# Side-chain swaps in a nanobody designed against Robertkochia thioredoxin

The target was thioredoxin from Robertkochia: MNSVEGILFSGKNCGICTALKPKLSEVMNTYPGIDYRVVIAEEDPALAASHTVFNVPVLLILAEGREFRRYHGAFSLNEVKNDIDRLLSLMGD

The starting nanobody, numbered sequentially rather than by an antibody scheme, was: QVQLVESGGGSVQAGGSLRLSCVASGDIRRIDSVGWFRQAPGKEREGVAALDILFGETYYADSVKGRFTVSLDNAKNTVYLQMNSLKPEDTALYYCAASRSYVDILEHPEEVDYWGQGTQVTVSA

A model of the two together, with the target as the first chain:
Amino acid sequence: MNSVEGILFSGKNCGICTALKPKLSEVMNTYPGIDYRVVIAEEDPALAASHTVFNVPVLLILAEGREFRRYHGAFSLNEVKNDIDRLLSLMGD
Amino acid sequence: QVQLVESGGGSVQAGGSLRLSCVASGDIRRIDSVGWFRQAPGKEREGVAALDILFGETYYADSVKGRFTVSLDNAKNTVYLQMNSLKPEDTALYYCAASRSYVDILEHPEEVDYWGQGTQVTVSA
Repeated sequence: MNSVEGILFSGKNCGICTALKPKLSEVMNTYPGIDYRVVIAEEDPALAASHTVFNVPVLLILAEGREFRRYHGAFSLNEVKNDIDRLLSLMGD
Repeated sequence: QVQLVESGGGSVQAGGSLRLSCVASGDIRRIDSVGWFRQAPGKEREGVAALDILFGETYYADSVKGRFTVSLDNAKNTVYLQMNSLKPEDTALYYCAASRSYVDILEHPEEVDYWGQGTQVTVSA
């Protein structure tokens, strides 16, 4: 089964996460086939560590369980969309 | 690398209009925000107008709200600033700005990654 996941690692006291979360949610809503979730790093530190996430925010895009792209801090949502579009195009071949 | 090239500046009488253009080229795939700043002689550079490319949200300095309109033509990679009802205090060097970040660049000018060379606007009484 082909699958694409998005994981946003956020934090309890993360001001830029507050700005990011609603905008990223809008982006991900345009991709109904992507399994998207938000993880509070302080509540699941083992998961964050397993993905080498030490600071928030971090967005991971996984394709079939493997990391395709990683974005940290104040990043471009245009780039995220372009990368996802390219990934989905490649998987449709 | 992104290059920003402004045009459309000039001299106009108070009450007049000008339209500035900024053509973006290079690796623009990562640009989230575009906008306009200005600097008058002896003053700090200040934000004028900005646009969030993905969501189409626009932001304006209070001093220009209702008189200036920022817009984007994605097909031409061109950002416009339509300036109406110009006043002598609008006289400044106008800079095109672009950022690879989702933040409002008027509130976070430190997040601007690329600047144009500027185009002069002079408004006479």

All structures and effects described here were predicted by computation and judged at the binding interface, not measured.

## Positions across the three binding loops

The first round made the swap D52E in the binder's CDR2. The starting design, which served as the reference, had no reliable placement on the target, so D52 had no assignable partners. Predicted binding was weaker. The variant could not be placed either, leaving no structural explanation for the cost of a longer acidic side chain.

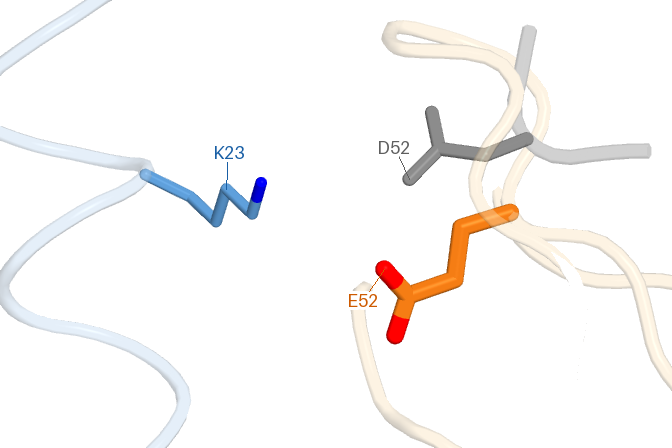
D52E is shown near target K23, with the old side chain in gray, the new one in orange and the target in blue. The close-ups each come from a single predicted structure, whose polar contacts are dashed; only those that persist from model to model count as bonds in the text.

Round two returned to the starting design with R30H, at a CDR1 arginine whose contacts were likewise unknown. This swap was predicted to be harmful. Histidine is shorter and usually uncharged, but the pose remained uncertain and the loss could not be traced to either property.

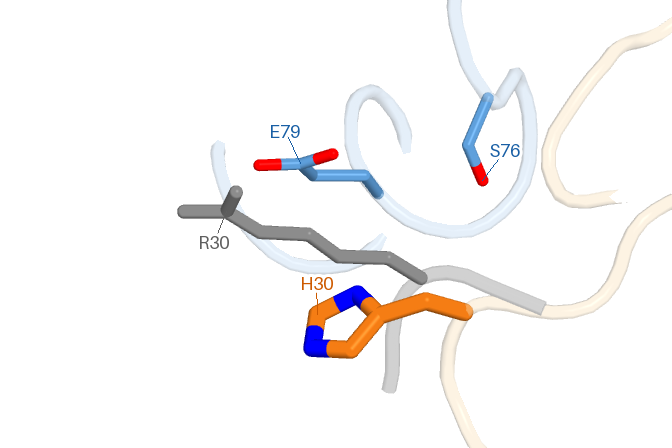
R30H is shown with target S76 and E79.

In round three, Y102I replaced a CDR3 tyrosine, also without defined partners, with a branched aliphatic residue. The result was weaker predicted binding. No dependable pose emerged to explain it, and the starting design remained the reference.

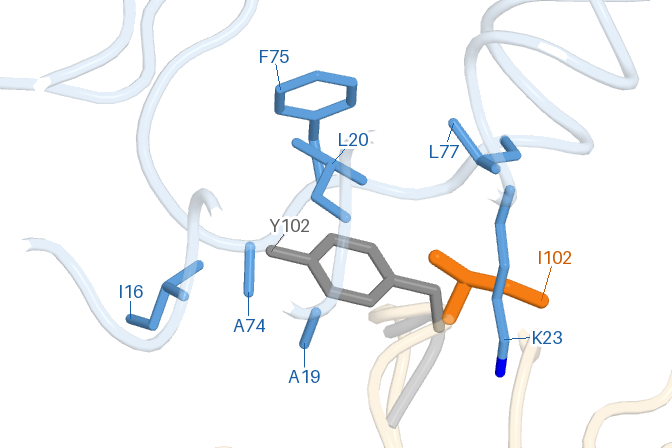
Y102I is shown among target I16, A19, L20, K23, A74, F75 and L77.

Round four combined D52I+L54F+Y102W, removing a charge from CDR2 and enlarging two side chains, none of which had established contacts. Together the swaps were predicted to be harmful. The added hydrophobic bulk did not settle the binder on the target, and no single swap could be blamed.

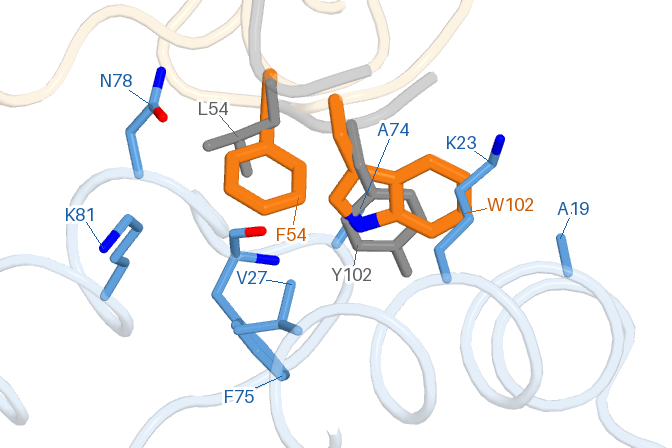
Y102W and L54F are shown with target A19, K23, V27, A74, F75, N78 and K81.

Round five tried Y102F, which removed only the hydroxyl from the same unplaced tyrosine. Predicted binding became much stronger, and this design became the reference. The binder now had a credible pose, in which F102 nestled among target I16, A19, L20, A74 and L77. Its backbone formed hydrogen bonds with target K23 and with the backbone of target F75. The ring's surroundings were nonpolar, which suggested that a tyrosine hydroxyl would have been buried without a partner or would have crowded the pocket. The earlier isoleucine was also nonpolar, so the ring's size and shape probably mattered too.

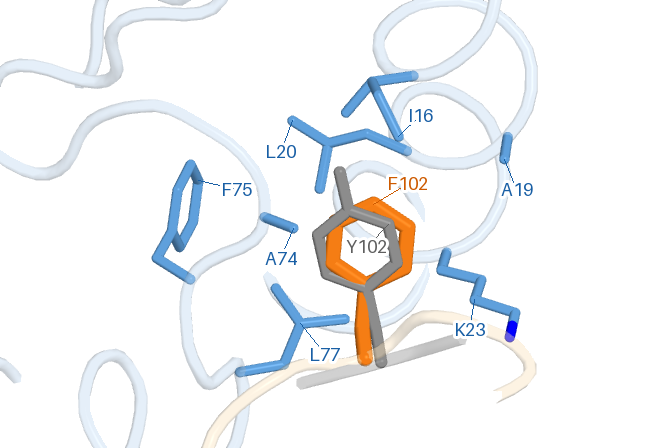
Y102F is shown among target I16, A19, L20, K23, A74, F75 and L77.

## Around the target's A74 and S76 loop

Round six introduced S101K in CDR3. In the reference, binder S101 rested against target A74 and hydrogen-bonded to its backbone. With lysine, predicted binding was far weaker. The model no longer placed the binder with confidence, perhaps because a long, charged side chain could not be accommodated so near the target's backbone.

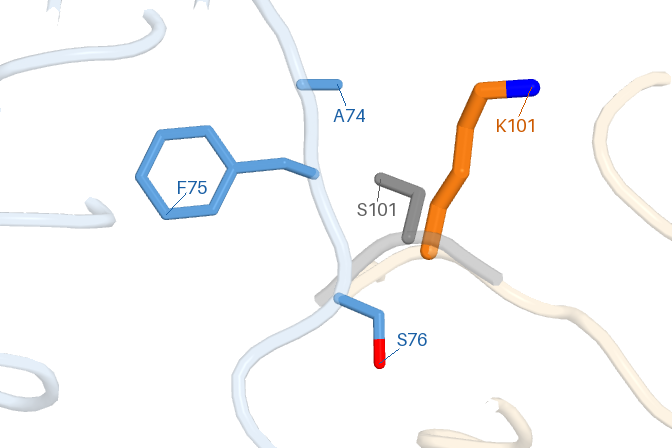
S101K is shown beside target A74, F75 and S76.

Round seven made F55V+S101L+E111W. Binder F55, in CDR2, had lain across target K23, E26 and L77, while S101 had its bond to target A74 and E111, in CDR3, only grazed that residue. The combination was predicted to be very harmful. No trustworthy pose remained. Valine could have covered less surface than the ring, and leucine or tryptophan could have crowded the target's loop, but these effects were not separable.

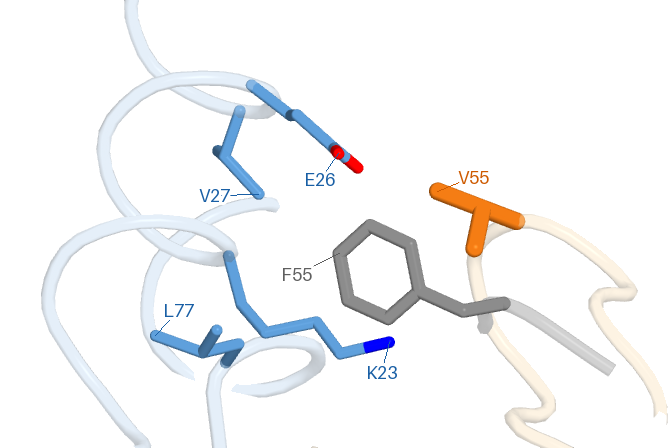
F55V is shown with target K23, E26, V27 and L77.

In round eight, S101G alone removed the serine side chain that bonded to target A74. Predicted binding weakened sharply, and the pose again became uncertain. Crowding could not account for this result. In this reference, the serine's hydrogen bond or its restraint on the CDR3 backbone may have been needed.

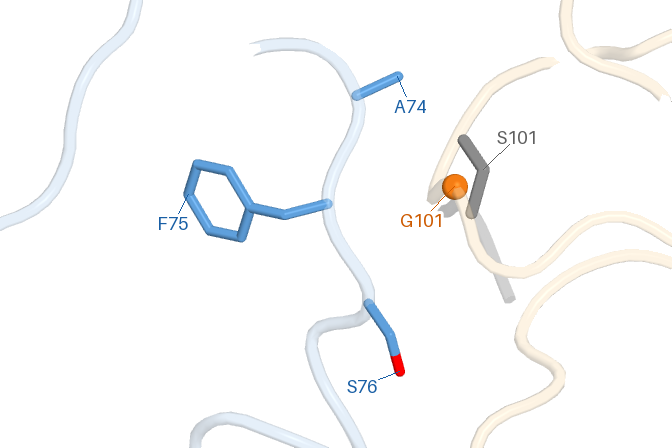
S101G is shown beside target A74, F75 and S76.

Round nine tested R29G+D32G+E111D. In CDR1, the backbone of binder R29 had bonded to target N82. Binder D32 had touched target S76 and L77, with hydrogen bonds to S76 and N78 and to the backbones of L77 and N78, whereas E111 merely brushed target A74. These swaps were predicted to be strongly harmful. The variant had no reliable placement. Losing the aspartate's network was a plausible cause, although two new glycines might also have loosened CDR1, and neither idea was tested separately.

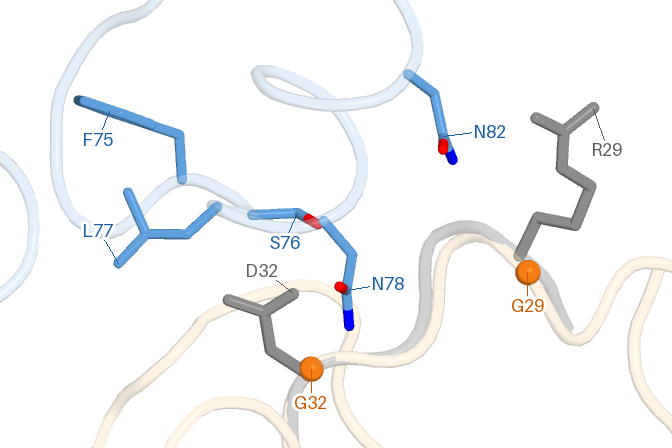
D32G and R29G are overlaid on the reference's pose, with target F75, S76, L77, N78 and N82.

Round ten brought together R29S+S101G+V103L. Binder R29 had its backbone bond to target N82, S101 had its bond to target A74, and V103, in CDR3, lay at the fringe of target I16 and A74. Predicted binding was stronger, and all three swaps were carried into the new reference. S29 retained the bond to target N82, which required no particular side chain. G101 only skimmed target A74, F75 and S76, but L103 made fuller contact with A74. Elsewhere, binder F102 traded its hydrogen bond to target K23 for packing against it, while binder D32 lost packing on target L77 and binder L54 on target K81. Because S101G alone had been so costly, its effect evidently depended on the accompanying swaps. The longer leucine may have compensated for the missing serine, but no variant isolated it.

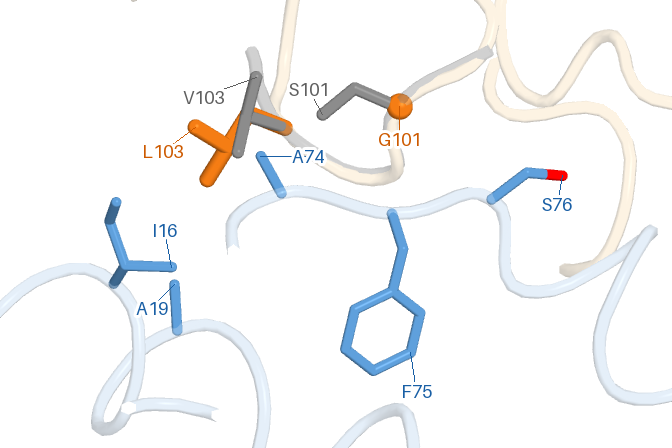
S101G and V103L are shown with target I16, A19, A74, F75 and S76.

Round eleven reversed a CDR3 charge with R100E. The arginine's only contact had been a hydrogen bond between its backbone and that of target S76. The swap was predicted to be helpful, and the variant became the reference. E100 kept the same bond, and binder D32 regained its packing on target L77. The contacts of binder L54 with target K81 and of the F102 backbone with target K23 were also present again. The glutamate side chain touched nothing on the target, so direct contacts did not explain the gain. An effect on overall charge or loop conformation was possible.

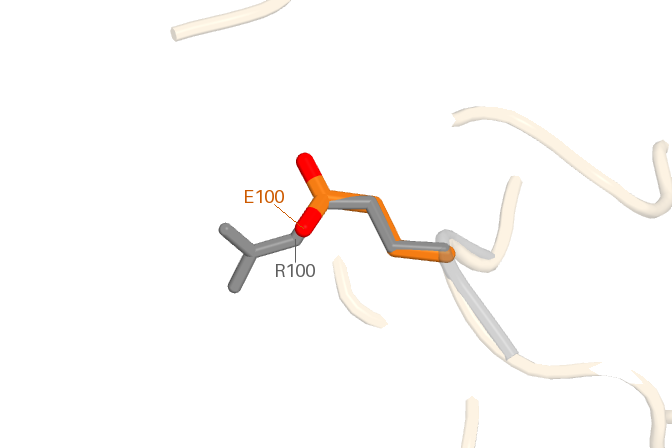
R100E is shown with no target residue near enough to be drawn.

## CDR1 and CDR2 beside the target's L77

Round twelve made the conservative swap D32N. Binder D32 had sat against target S76 and L77, hydrogen-bonding to S76 and to the backbones of L77 and N78. Predicted binding was much weaker, and the binder could no longer be placed reliably. Those target residues lay where a loop entered a helix, a place where backbone NH groups are often exposed and welcome a negative charge. Aspartate offers two acceptor oxygens, whereas asparagine is neutral and exchanges one for a donor. The network therefore seemed to need the carboxylate, consistent with the earlier result involving glycine.

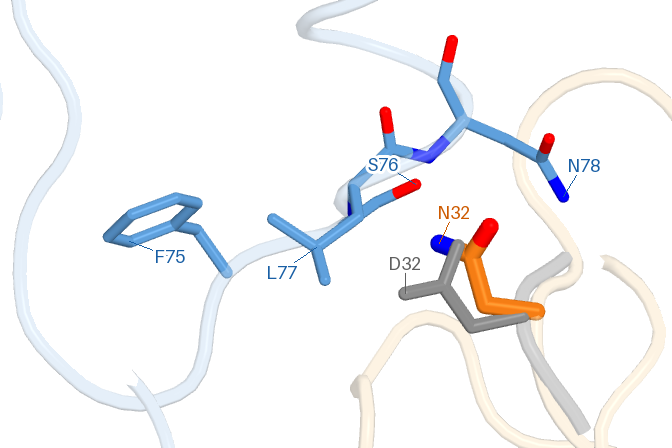
D32N is overlaid on the reference's pose, with target F75, S76, L77 and N78.

In round thirteen, L54S put a small polar residue in CDR2, where leucine had leaned on target L77 and K81. It was predicted to be highly harmful. The pose became indeterminate. Serine probably could not cover the nonpolar surface formed by the target's leucine and the hydrocarbon stem of its lysine.

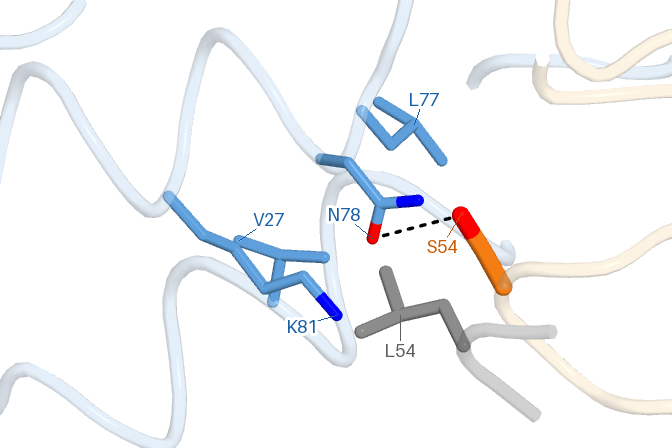
L54S is shown with target V27, L77, N78 and K81.

Round fourteen applied L54Y to the same leucine, with its contacts to target L77 and K81. Here too, predicted binding was far weaker. The binder kept a pose, in which Y54 touched target V27 and K81 but no longer L77. With the serine result, this suggested a need for a medium-sized hydrophobic side chain that could sit on target L77. The earlier L54F agreed with that reading, although it had come with other swaps.

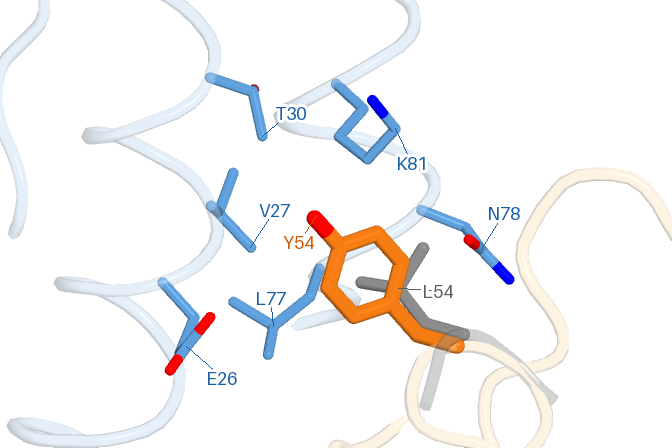
L54Y is shown with target E26, V27, T30, L77, N78 and K81.

## CDR3 at the target's nonpolar pocket

Round fifteen tested F102I. Binder F102 had been surrounded by target I16, A19, L20, A74 and L77, with its backbone bonded to target K23 and F75. The swap weakened predicted binding greatly. Isoleucine preserved most of these contacts but lost the packing on target I16 and the backbone bond with F75. A hydrogen bond gained between binder D32 and target N78 did not make up the difference. The shorter, branched side chain probably filled the pocket incompletely and shifted the backbone.

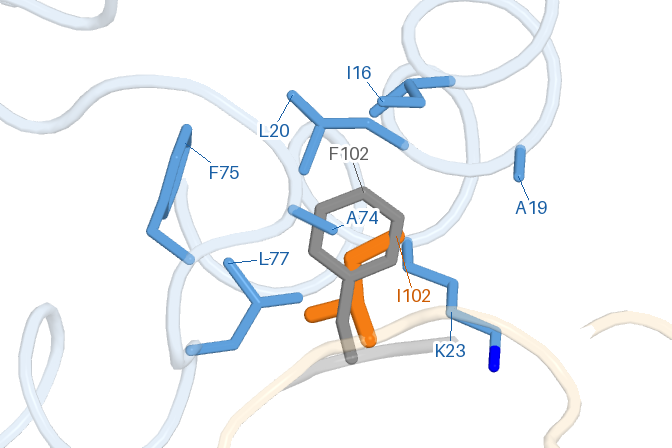
F102I is shown among target I16, A19, L20, K23, A74, F75 and L77.

Round sixteen combined E100G+F102Y+L103V. Binder E100 had paired its backbone with target S76, F102 had occupied the pocket, and L103 had rested on target A74. The set was predicted to be very harmful, and no convincing pose survived. Restoring the hydroxyl was a likely contributor, given round five, but a second consecutive glycine and the smaller valine could also have mattered.

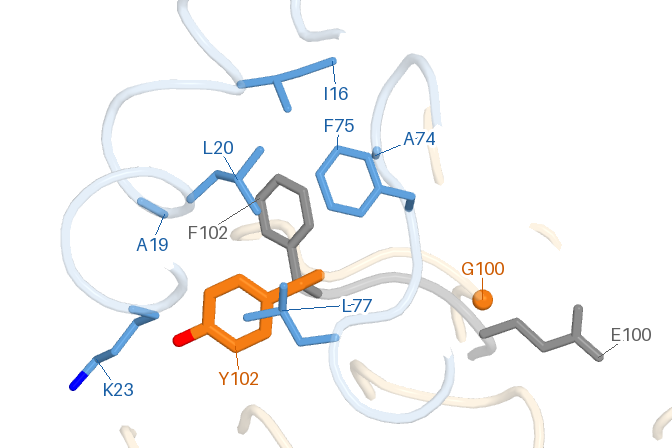
F102Y and E100G are shown with target I16, A19, L20, K23, A74, F75 and L77.

## The interface as a whole

The best design was the reference from round eleven, carrying R29S+R100E+S101G+Y102F+V103L. Its predicted binding was much stronger than that of the starting design, although its modelled interface was only moderately confident.

Its sequence was: QVQLVESGGGSVQAGGSLRLSCVASGDISRIDSVGWFRQAPGKEREGVAALDILFGETYYADSVKGRFTVSLDNAKNTVYLQMNSLKPEDTALYYCAASEGFLDILEHPEEVDYWGQGTQVTVSA

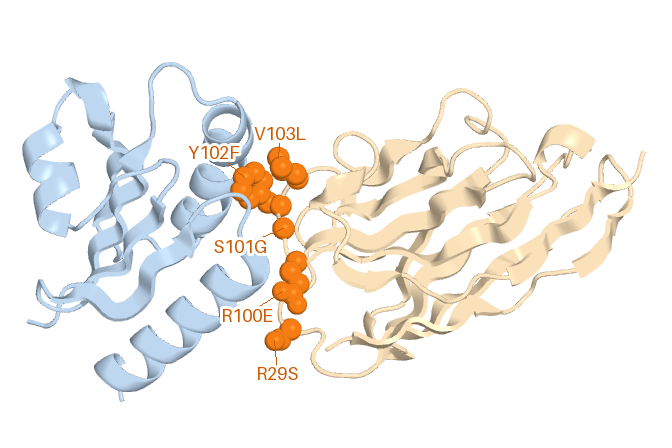
The whole final complex is shown with the target in pale blue, the binder in pale orange and the side chains that differ from the start as orange spheres.

The predictions favored phenylalanine at binder position 102, filling the pocket of target I16, A19, L20, A74 and L77 more successfully than tyrosine or isoleucine. They also favored aspartate at binder position 32, facing target S76 and the backbones of L77 and N78, and leucine at 54, against target L77 and K81. Binder F55 extended this packing across target K23, E26, V27 and L77, although it was never changed alone.

Around this core, the final model showed salt bridges from binder R30 to target E79 and from binder D52 to target K23. The early costs of R30H and D52E, though found without a reliable pose, supported keeping both residues. Binder positions 29, 31 and 100 contacted the target through their backbones, and glutamate was preferred to arginine at 100. Position 101 appeared to need a small residue, with glycine favored only in the company of S29 and L103.

The changes to avoid, on these predictions, were a hydroxyl or a smaller branched side chain at binder position 102, loss of the charge at 32, a small polar or large aromatic residue at 54, and a long side chain at 101.